Researcher: What surface does this antibody Fv cover on its target, an archaeal CRM domain-containing protein?

The target sequence, possibly a single domain, is: MYHMWKNFQDKPEGFNMKSIPSRILKLSADPSMRPTVRVGKSGSTEAIIAELKDQLENRELVKVKANRGIVGNSSERGGLFTSLAIQTGSRLVFQRGNVAVFWSGK

The starting antibody is: VH: QVQLQESGPGLVKPSQTLSLTCSFSGFSLSTSGYSVGWIRQPSGKGLEWLAHITYSDIKLYNPSLKSRLTISKDTSKNQVSLKITSVTAADTAVYFCARLGFLKVSLDSWGQGTLVTVSS VL: DIQMTQSTSSLSASVGDRVTITCRASQSILGILNWYQQKPGKAVKLLIYWASKLYSGVPSRFSGSGSGTDYTLTISSLQQEDFATYFCQQVTSYPITFGQGTKLEIK

Predicted starting complex, target first:
């Protein structure tokens, strides 16, 4: 299950407010997409946010995988991925288990 | 330890710009995971989220007020500011600033609030 | 926008009572639901995050439960200091939204 964050934005700062195209939804659910950002037991939240933000500057979609020891239940998984979307100004467009896909809105 | 305090003008005339400052201590926006946001409450009514700003300078606004809001930070002073343009009586409220935590995704520390009245 | 509805705006109770406050989301919020306590002239306090996790320093008489769209806050034995207004909040979708509040009053 995924959440759509819908907001109107008059200025091109921060969080993307566009509707999610059906193409993006389809691509984000493709199981062949490899995660390129991993969230481990490392304490460097800044490094994870910076890496995701950097990849989203260059890609439409970035898949993140969280190690099992970091997230335990659906609330904890939801909290982590929601926080990453907030901190990078991106859209959470797919989530299943310990993986999530973020859309840059470009 | 973590403390936030709002400051504002008290009284603002219609059509003017409302400027608010949140001063905080016990944490820094140069530290990962935290954001500071603004929430308001008109008398006898519920809470309305306005905006927040992250340590990495991502700014998010309530879309119902987006065109009138500007949030900014001064990390060296541990301050976050909010401007609301073209105010009307509907902007009369108590204004709170609060810290948003990373994993908890919750407003875990709030200021006491500052009343702003929009009146001729 | 996700609307958060607290169907009871005011609730009367006595010290020692068990109190339950409800909150409904207009769509699933995946258990990312916060509860806050507000008293006049004081900073708002976080009580519960992730629907059921007690925030540090909050008395154990407070508990939260729920999933999907339906959530509750329970105070197992009401104390004098618990008379306040309680708000639920979702953060899974922007804009961040709150319930309209439930005021807990002395009976």

Modeller: It lies along the target helix running from about Ser75 to Thr88 and reaches a second helix at Glu46, Ile49 and Lys53. All complexes here are computed, and the binding outcomes are predictions drawn from them, not measurements. HC and LC mark the antibody's heavy and light chains, each numbered sequentially.

Researcher: The first design combines HC Ile58Lys, Tyr61Val and Phe102Ile. HC Ile58 rests on target Thr88 and Gly89, and HC Tyr61 grazes target Glu13. HC Phe102 lies against target Thr45, Leu80, Ser83 and Gln87, its backbone hydrogen-bonding to that serine. How do you classify the predicted effect on affinity?

Modeller: Strongly detrimental, so the start remains the parent sequence. No reliable binding arrangement emerges. Losing the broad aromatic contact may matter, but the mutations cannot be separated.

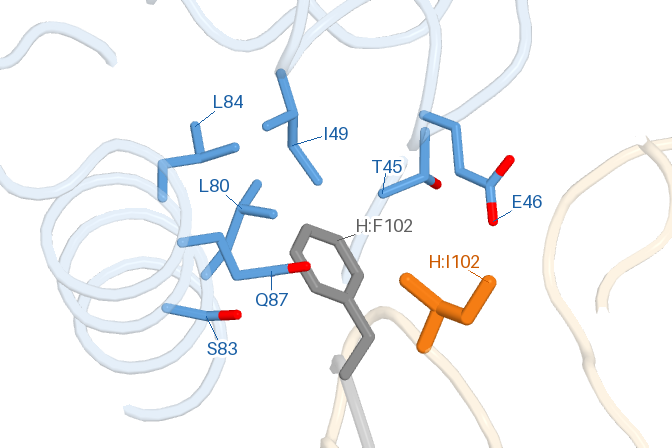
HC Phe102Ile, with the old side chain gray, the new one orange, and target residues including Thr45, Leu80, Ser83 and Gln87 blue. In every panel, a dashed line is a polar contact in that particular model; the discussion ignores those that don't recur across predictions.

Researcher: HC Ser35 hydrogen-bonds to target Gln87. Does HC Ser35Asn weaken or strengthen binding?

Modeller: It greatly weakens predicted binding and is dropped. The antibody cannot be placed with confidence, so I can only infer that asparagine is too bulky here.

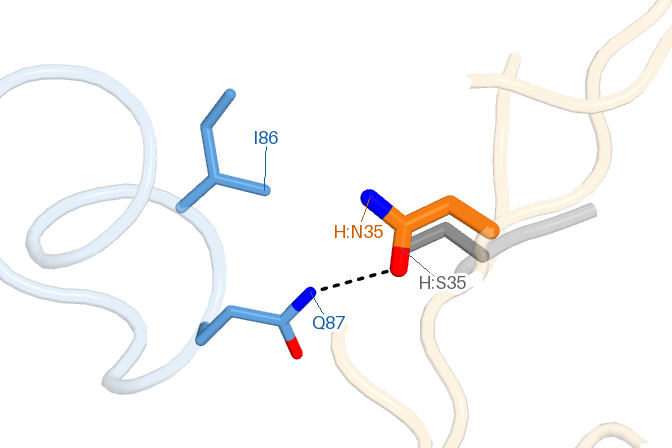
HC Ser35Asn beside target Ile86 and Gln87.

Researcher: HC Phe102 and Leu103 both touch target Leu80. Say whether HC Phe102Ser with Leu103Val hurts or helps.

Modeller: The pair is predicted to hurt badly and is discarded. Again the complex is unresolved. Shrinking both side chains plausibly removes too much nonpolar surface from the helix.

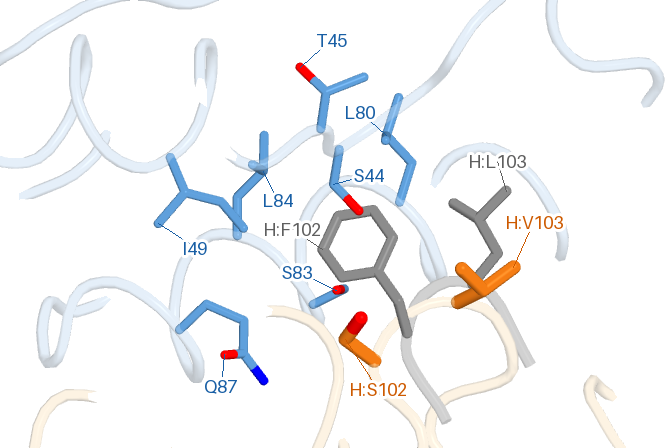
HC Phe102Ser and Leu103Val near target Thr45, Leu80, Ser83 and Gln87.

Researcher: Take HC Ser32Arg, Ile58Val and Phe102Leu. The HC Ser32 backbone hydrogen-bonds to target Glu46, while the other two meet the stretch from target Leu80 to Gly89. Is this enhancing, neutral or detrimental?

Modeller: Enhancing, by prediction, and this becomes the parent sequence. HC Arg32 hydrogen-bonds to the target Ser44 backbone and lies against target Thr45 and Glu46. HC Val58 makes only light contact, while HC Leu102 keeps the backbone bond to target Ser83 and the packing on Gln87. The antibody shifts, and target Gln87 now bonds to HC Tyr55 instead of HC Ser35. Arginine's reach may contribute, though no mutation is isolated.

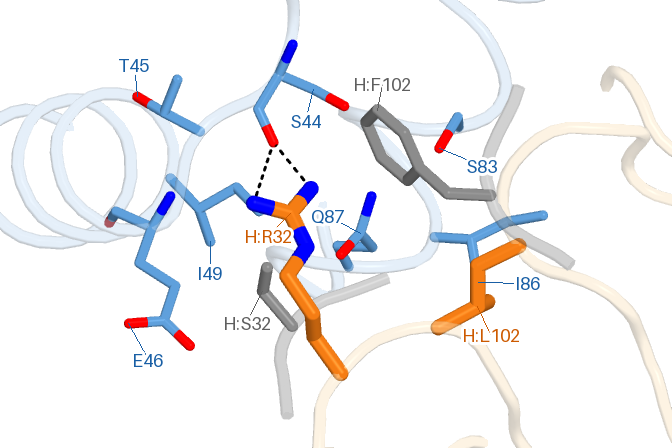
HC Phe102Leu and Ser32Arg with target Ser44, Glu46, Ser83 and Gln87.

Researcher: Now HC Tyr61 brushes target Phe15 and Met17, LC Leu30 rests on target Gln95, and LC Thr92 grazes target Thr82 and Leu92. Does HC Tyr61Val with LC Leu30Tyr and Thr92Ser weaken or strengthen binding?

Modeller: It weakens modelled binding, so the parent sequence stays. In a shifted complex, HC Val61 has no lasting contact, LC Tyr30 only skims target Ser74 and Ser75, and LC Ser92 skims target Thr82. Losing the packing on target Gln95 is one possible cause.

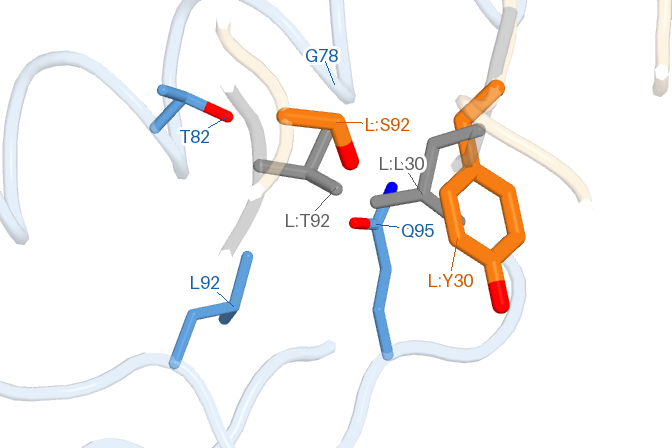
LC Leu30Tyr and Thr92Ser near target Gly78, Thr82, Leu92 and Gln95.

Researcher: Neither HC Ser35 nor LC Gly31 consistently touches the target now. Do HC Ser35Ala and LC Gly31Asn hurt or help?

Modeller: They help predicted binding, and both join the parent sequence. The antibody shifts, with LC Asn31 just reaching target Ser75 and HC Ala35 making no stable contact. Such sparse contacts do not explain the gain, although alanine fits the idea that HC position 35 should stay small.

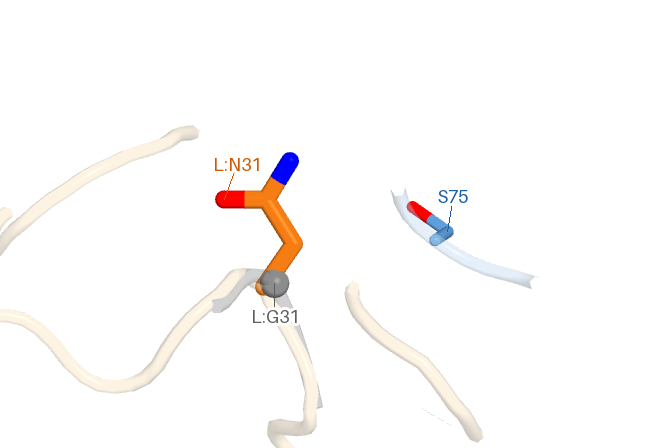
LC Gly31Asn by target Ser75, with the old binder overlaid on the new pose.

Researcher: Classify the reversions HC Arg32Ser, Val58Ile and Leu102Phe. HC Arg32 bonds to the target Ser44 backbone and forms a salt bridge with target Glu46. HC Val58 and Leu102 both meet target Gln87, and the leucine's backbone bonds to target Ser83.

Modeller: Detrimental to computed affinity, so they are not kept. HC Ser32 hydrogen-bonds to target Glu46, HC Ile58 returns to target Thr88 and Gly89, and HC Phe102 meets target Ile86 and Gln87. The antibody moves, and target Glu46 loses both its salt bridge and its contacts with HC Tyr55, which may account for part of the decline.

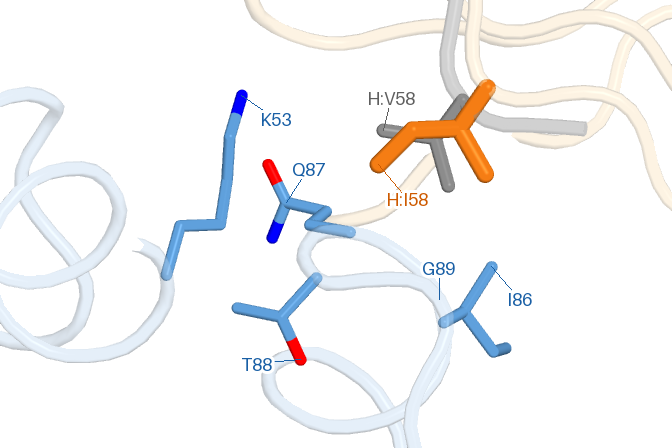
HC Val58Ile near target Lys53, Gln87, Thr88 and Gly89.

Researcher: LC Ser93 has no regular partner on the target. Does LC Ser93Asp weaken or strengthen binding?

Modeller: It strengthens predicted binding and enters the parent sequence. The antibody adjusts its position, and the aspartate forms a salt bridge with target Arg91. Since this is a single mutation, the new charge pair is the likely reason.

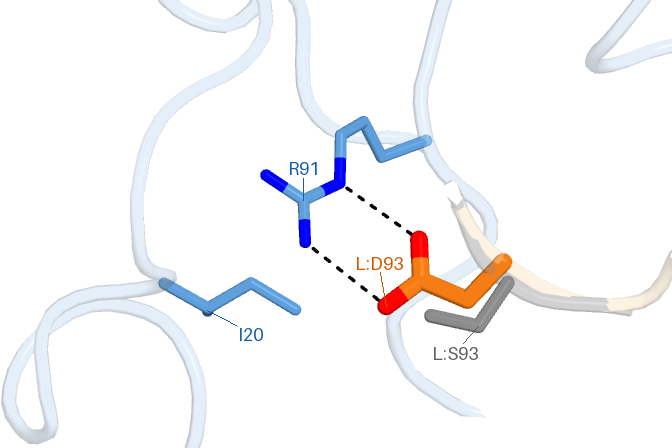
LC Ser93Asp with target Ile20 and Arg91, the old binder overlaid on the new pose.

Researcher: LC Leu30 sits against target Gly78 and Gln95. Say whether LC Leu30Phe hurts or helps.

Modeller: It hurts in the prediction, so leucine stays. The ring keeps target Gln95 but trades Gly78 for Leu92, while LC Tyr94 gains contact with target Ile86. Perhaps leucine fits against the helix better than a rigid ring does.

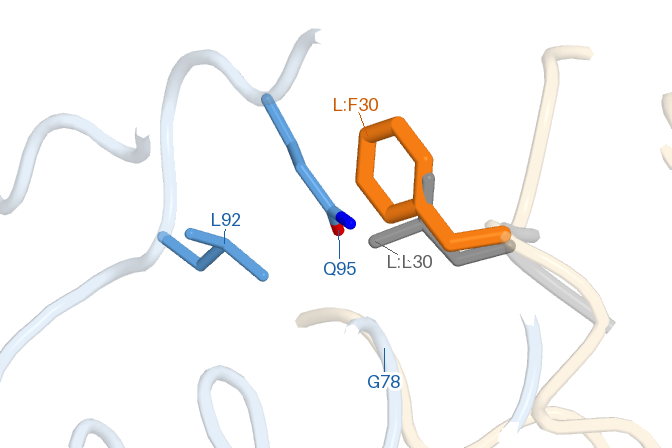
LC Leu30Phe among target Gly78, Leu92 and Gln95.

Researcher: LC Tyr55 makes no persistent target contact. Is LC Tyr55His enhancing, neutral or detrimental?

Modeller: Neutral as modelled, and the parent sequence is unchanged. Histidine finds no partner either, presumably because the position lies outside the interface.

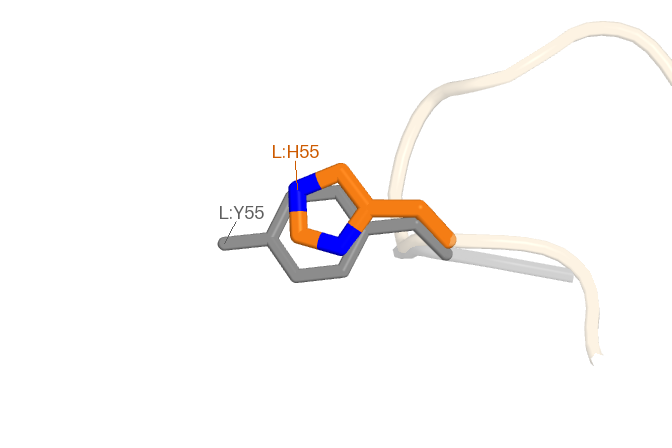
LC Tyr55His, with no target residue close enough to draw.

Researcher: Consider HC Arg32Gln and Lys59Asn with LC Leu30Asn. The arginine pairs with target Glu46, the lysine pairs with target Glu13, and the leucine touches target Gly78 and Gln95. Does binding weaken or strengthen?

Modeller: It is expected to weaken, and the design is set aside. HC Gln32 still bonds to target Ser44 and touches Glu46, but HC Asn59 only brushes target Glu13 through Phe15. In the shifted complex, LC Asn30 hydrogen-bonds to target Thr82 and Gln95, while HC Tyr55 leaves target Glu46. The lost salt bridges may outweigh the new bonds.

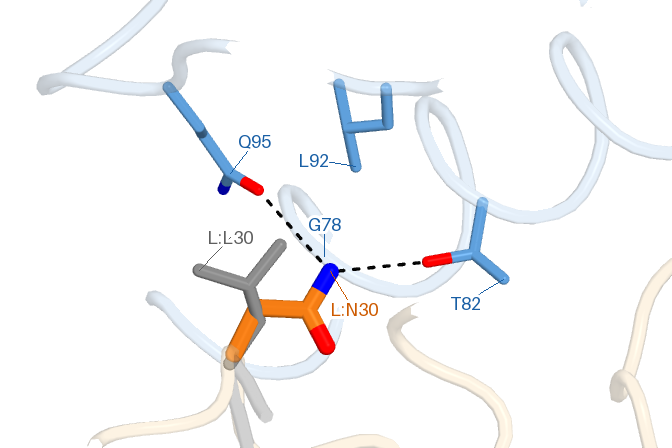
LC Leu30Asn with target Gly78, Thr82, Leu92 and Gln95.

Researcher: Does HC Arg32Lys, replacing the partner of target Ser44 and Glu46, hurt or help?

Modeller: Neither; predicted binding is about level, and arginine stays. Lysine lies against target Glu46 without the salt bridge or the bond to target Ser44. A long, positive side chain near the glutamate may be enough.

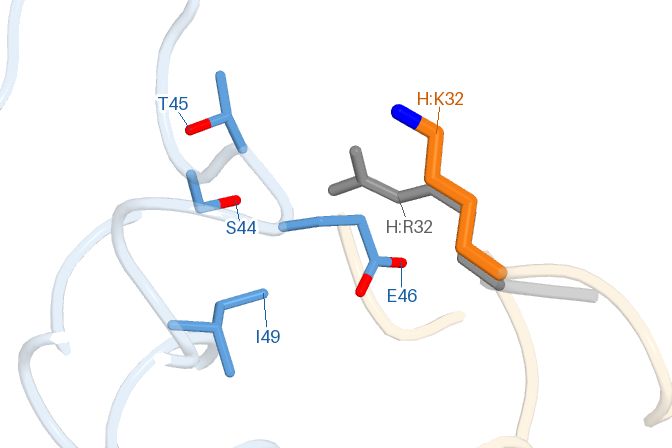
HC Arg32Lys beside target Ser44, Thr45, Glu46 and Ile49.

Researcher: HC Val58 lightly touches target Lys53 and Ile86 through Gly89. How do you classify HC Val58Gln?

Modeller: Strongly detrimental to predicted affinity, so valine remains. Glutamine settles on target Thr88 and Gly89. Elsewhere, LC Tyr94 gains target Ile86 and LC Asn31 loses its packing on target Ser75. Burying an amide without a hydrogen-bond partner could be costly, though the contacts hardly explain so large a drop.

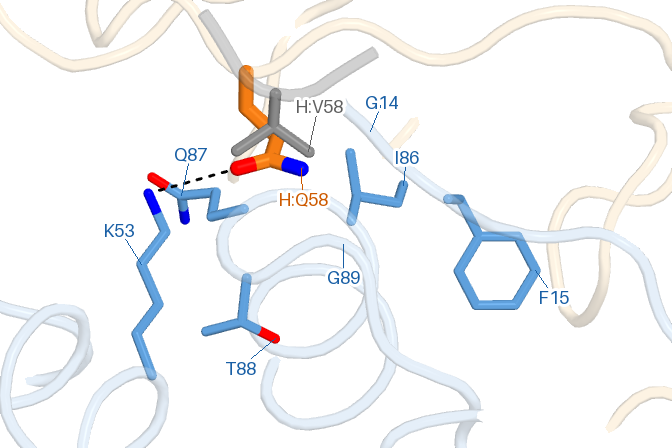
HC Val58Gln near target Lys53 and Ile86 through Gly89.

Researcher: HC Arg32Gln and LC Leu30Thr replace the partners of target Glu46 and of target Gly78 and Gln95, respectively. Do they weaken or strengthen binding?

Modeller: They sharply weaken computed binding and are dropped. HC Gln32 retains only the bond to the target Ser44 backbone, LC Thr30 scarcely reaches target Thr82 and Gln95, and HC Val105 loses target Thr82. Looser packing by both chains probably contributes.

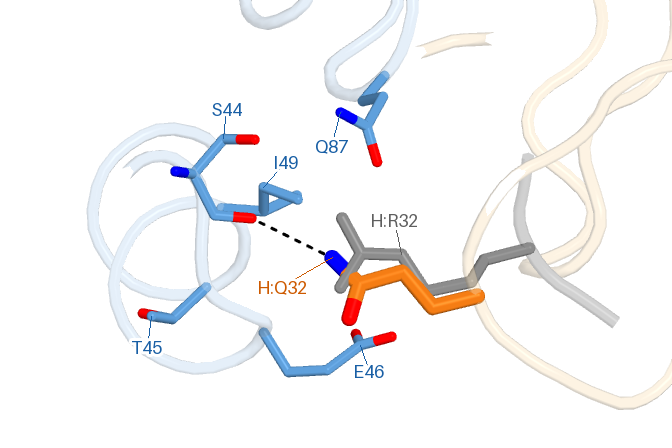
HC Arg32Gln near target Ser44, Thr45 and Glu46.

Researcher: Say whether HC Leu60Gln with LC Leu30Phe and Tyr94Ala hurts or helps. HC Leu60 grazes target Met17, Ile86 and Gly89, LC Leu30 meets target Gly78 and Gln95, and LC Tyr94 rests on target Met17.

Modeller: Neither, by prediction, so the parent sequence stands. HC Gln60 skims target Gly89 and Ser90, LC Phe30 meets target Leu92 and Gln95, and LC Ala94 brushes target Arg91. The antibody shifts, bringing HC Val58 against target Gln87. Since LC Leu30Phe alone is unfavorable, the other mutations may compensate.

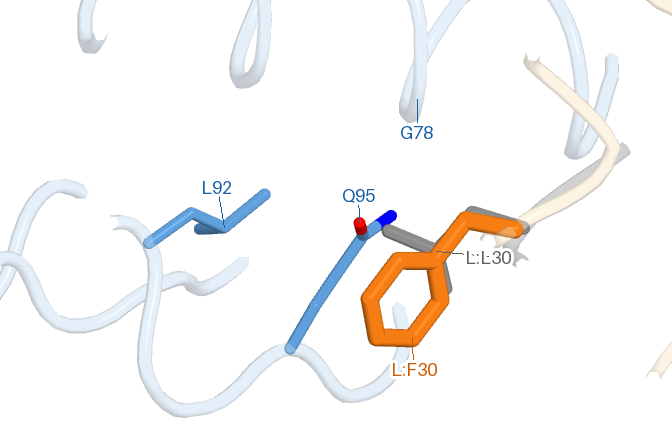
LC Leu30Phe beside target Gly78, Leu92 and Gln95.

Researcher: Classify HC Leu102Asn with LC Ile32Tyr and Thr92Glu. HC Leu102 engages target Ser83 and Gln87, LC Ile32 covers target Gly78 and Gly79, and LC Thr92 grazes target Thr82 and Leu92.

Modeller: Severely detrimental in the prediction, and not kept. There is no dependable complex to inspect. Tyrosine may crowd the helix at its glycines, or the new amide and charge may be costly to bury.

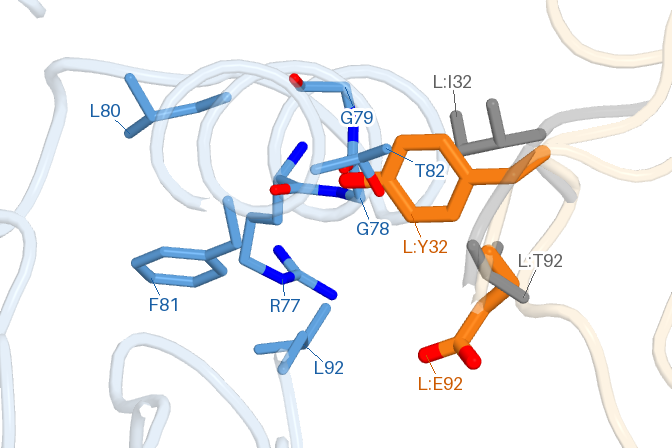
LC Ile32Tyr and Thr92Glu overlaid on the earlier pose, near target Gly78, Gly79, Thr82 and Leu92.

Researcher: Which design is best overall?

Modeller: The one carrying HC Ser32Arg, Ser35Ala, Ile58Val and Phe102Leu with LC Gly31Asn and Ser93Asp. Its predicted binding is far better than the start's, with moderate confidence in the interface.

Its sequence is: VH: QVQLQESGPGLVKPSQTLSLTCSFSGFSLSTRGYAVGWIRQPSGKGLEWLAHITYSDVKLYNPSLKSRLTISKDTSKNQVSLKITSVTAADTAVYFCARLGLLKVSLDSWGQGTLVTVSS VL: DIQMTQSTSSLSASVGDRVTITCRASQSILNILNWYQQKPGKAVKLLIYWASKLYSGVPSRFSGSGSGTDYTLTISSLQQEDFATYFCQQVTDYPITFGQGTKLEIK

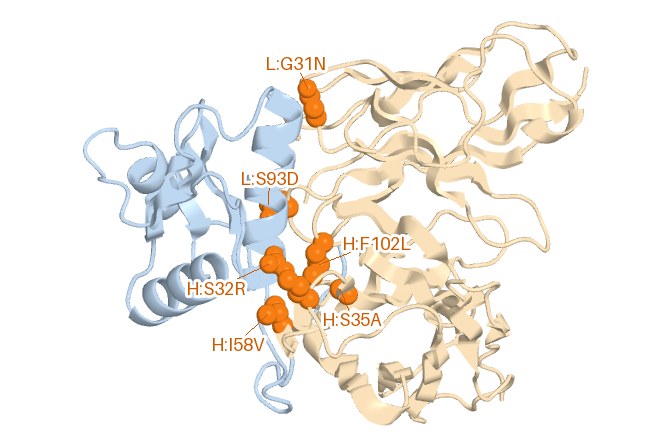
The whole final complex, with the target pale blue, the binder pale orange and side chains that differ from the start as orange spheres.

Researcher: What does this target want from a binder?

Modeller: The predictions favor nonpolar cover along the central helix, from HC Leu100, Leu102 and Val105 and LC Leu30, Ile32 and Trp50. Around it they favor complementary charges: arginine or lysine at HC 32 near target Glu46, aspartate at LC 93 for target Arg91, and possibly HC Lys59 for target Glu13. HC Tyr55 adds hydrogen bonds to target Glu46 and Gln87, as LC Asn31 does to target Ser75.

They also favor a small residue at HC 35 and valine at HC 58. They argue against asparagine at HC 35, glutamine at HC 58 and a lone change to phenylalanine at LC 30. Polar residues at HC 102 and glutamine at HC 32 look risky too, although that evidence comes only from combined mutations.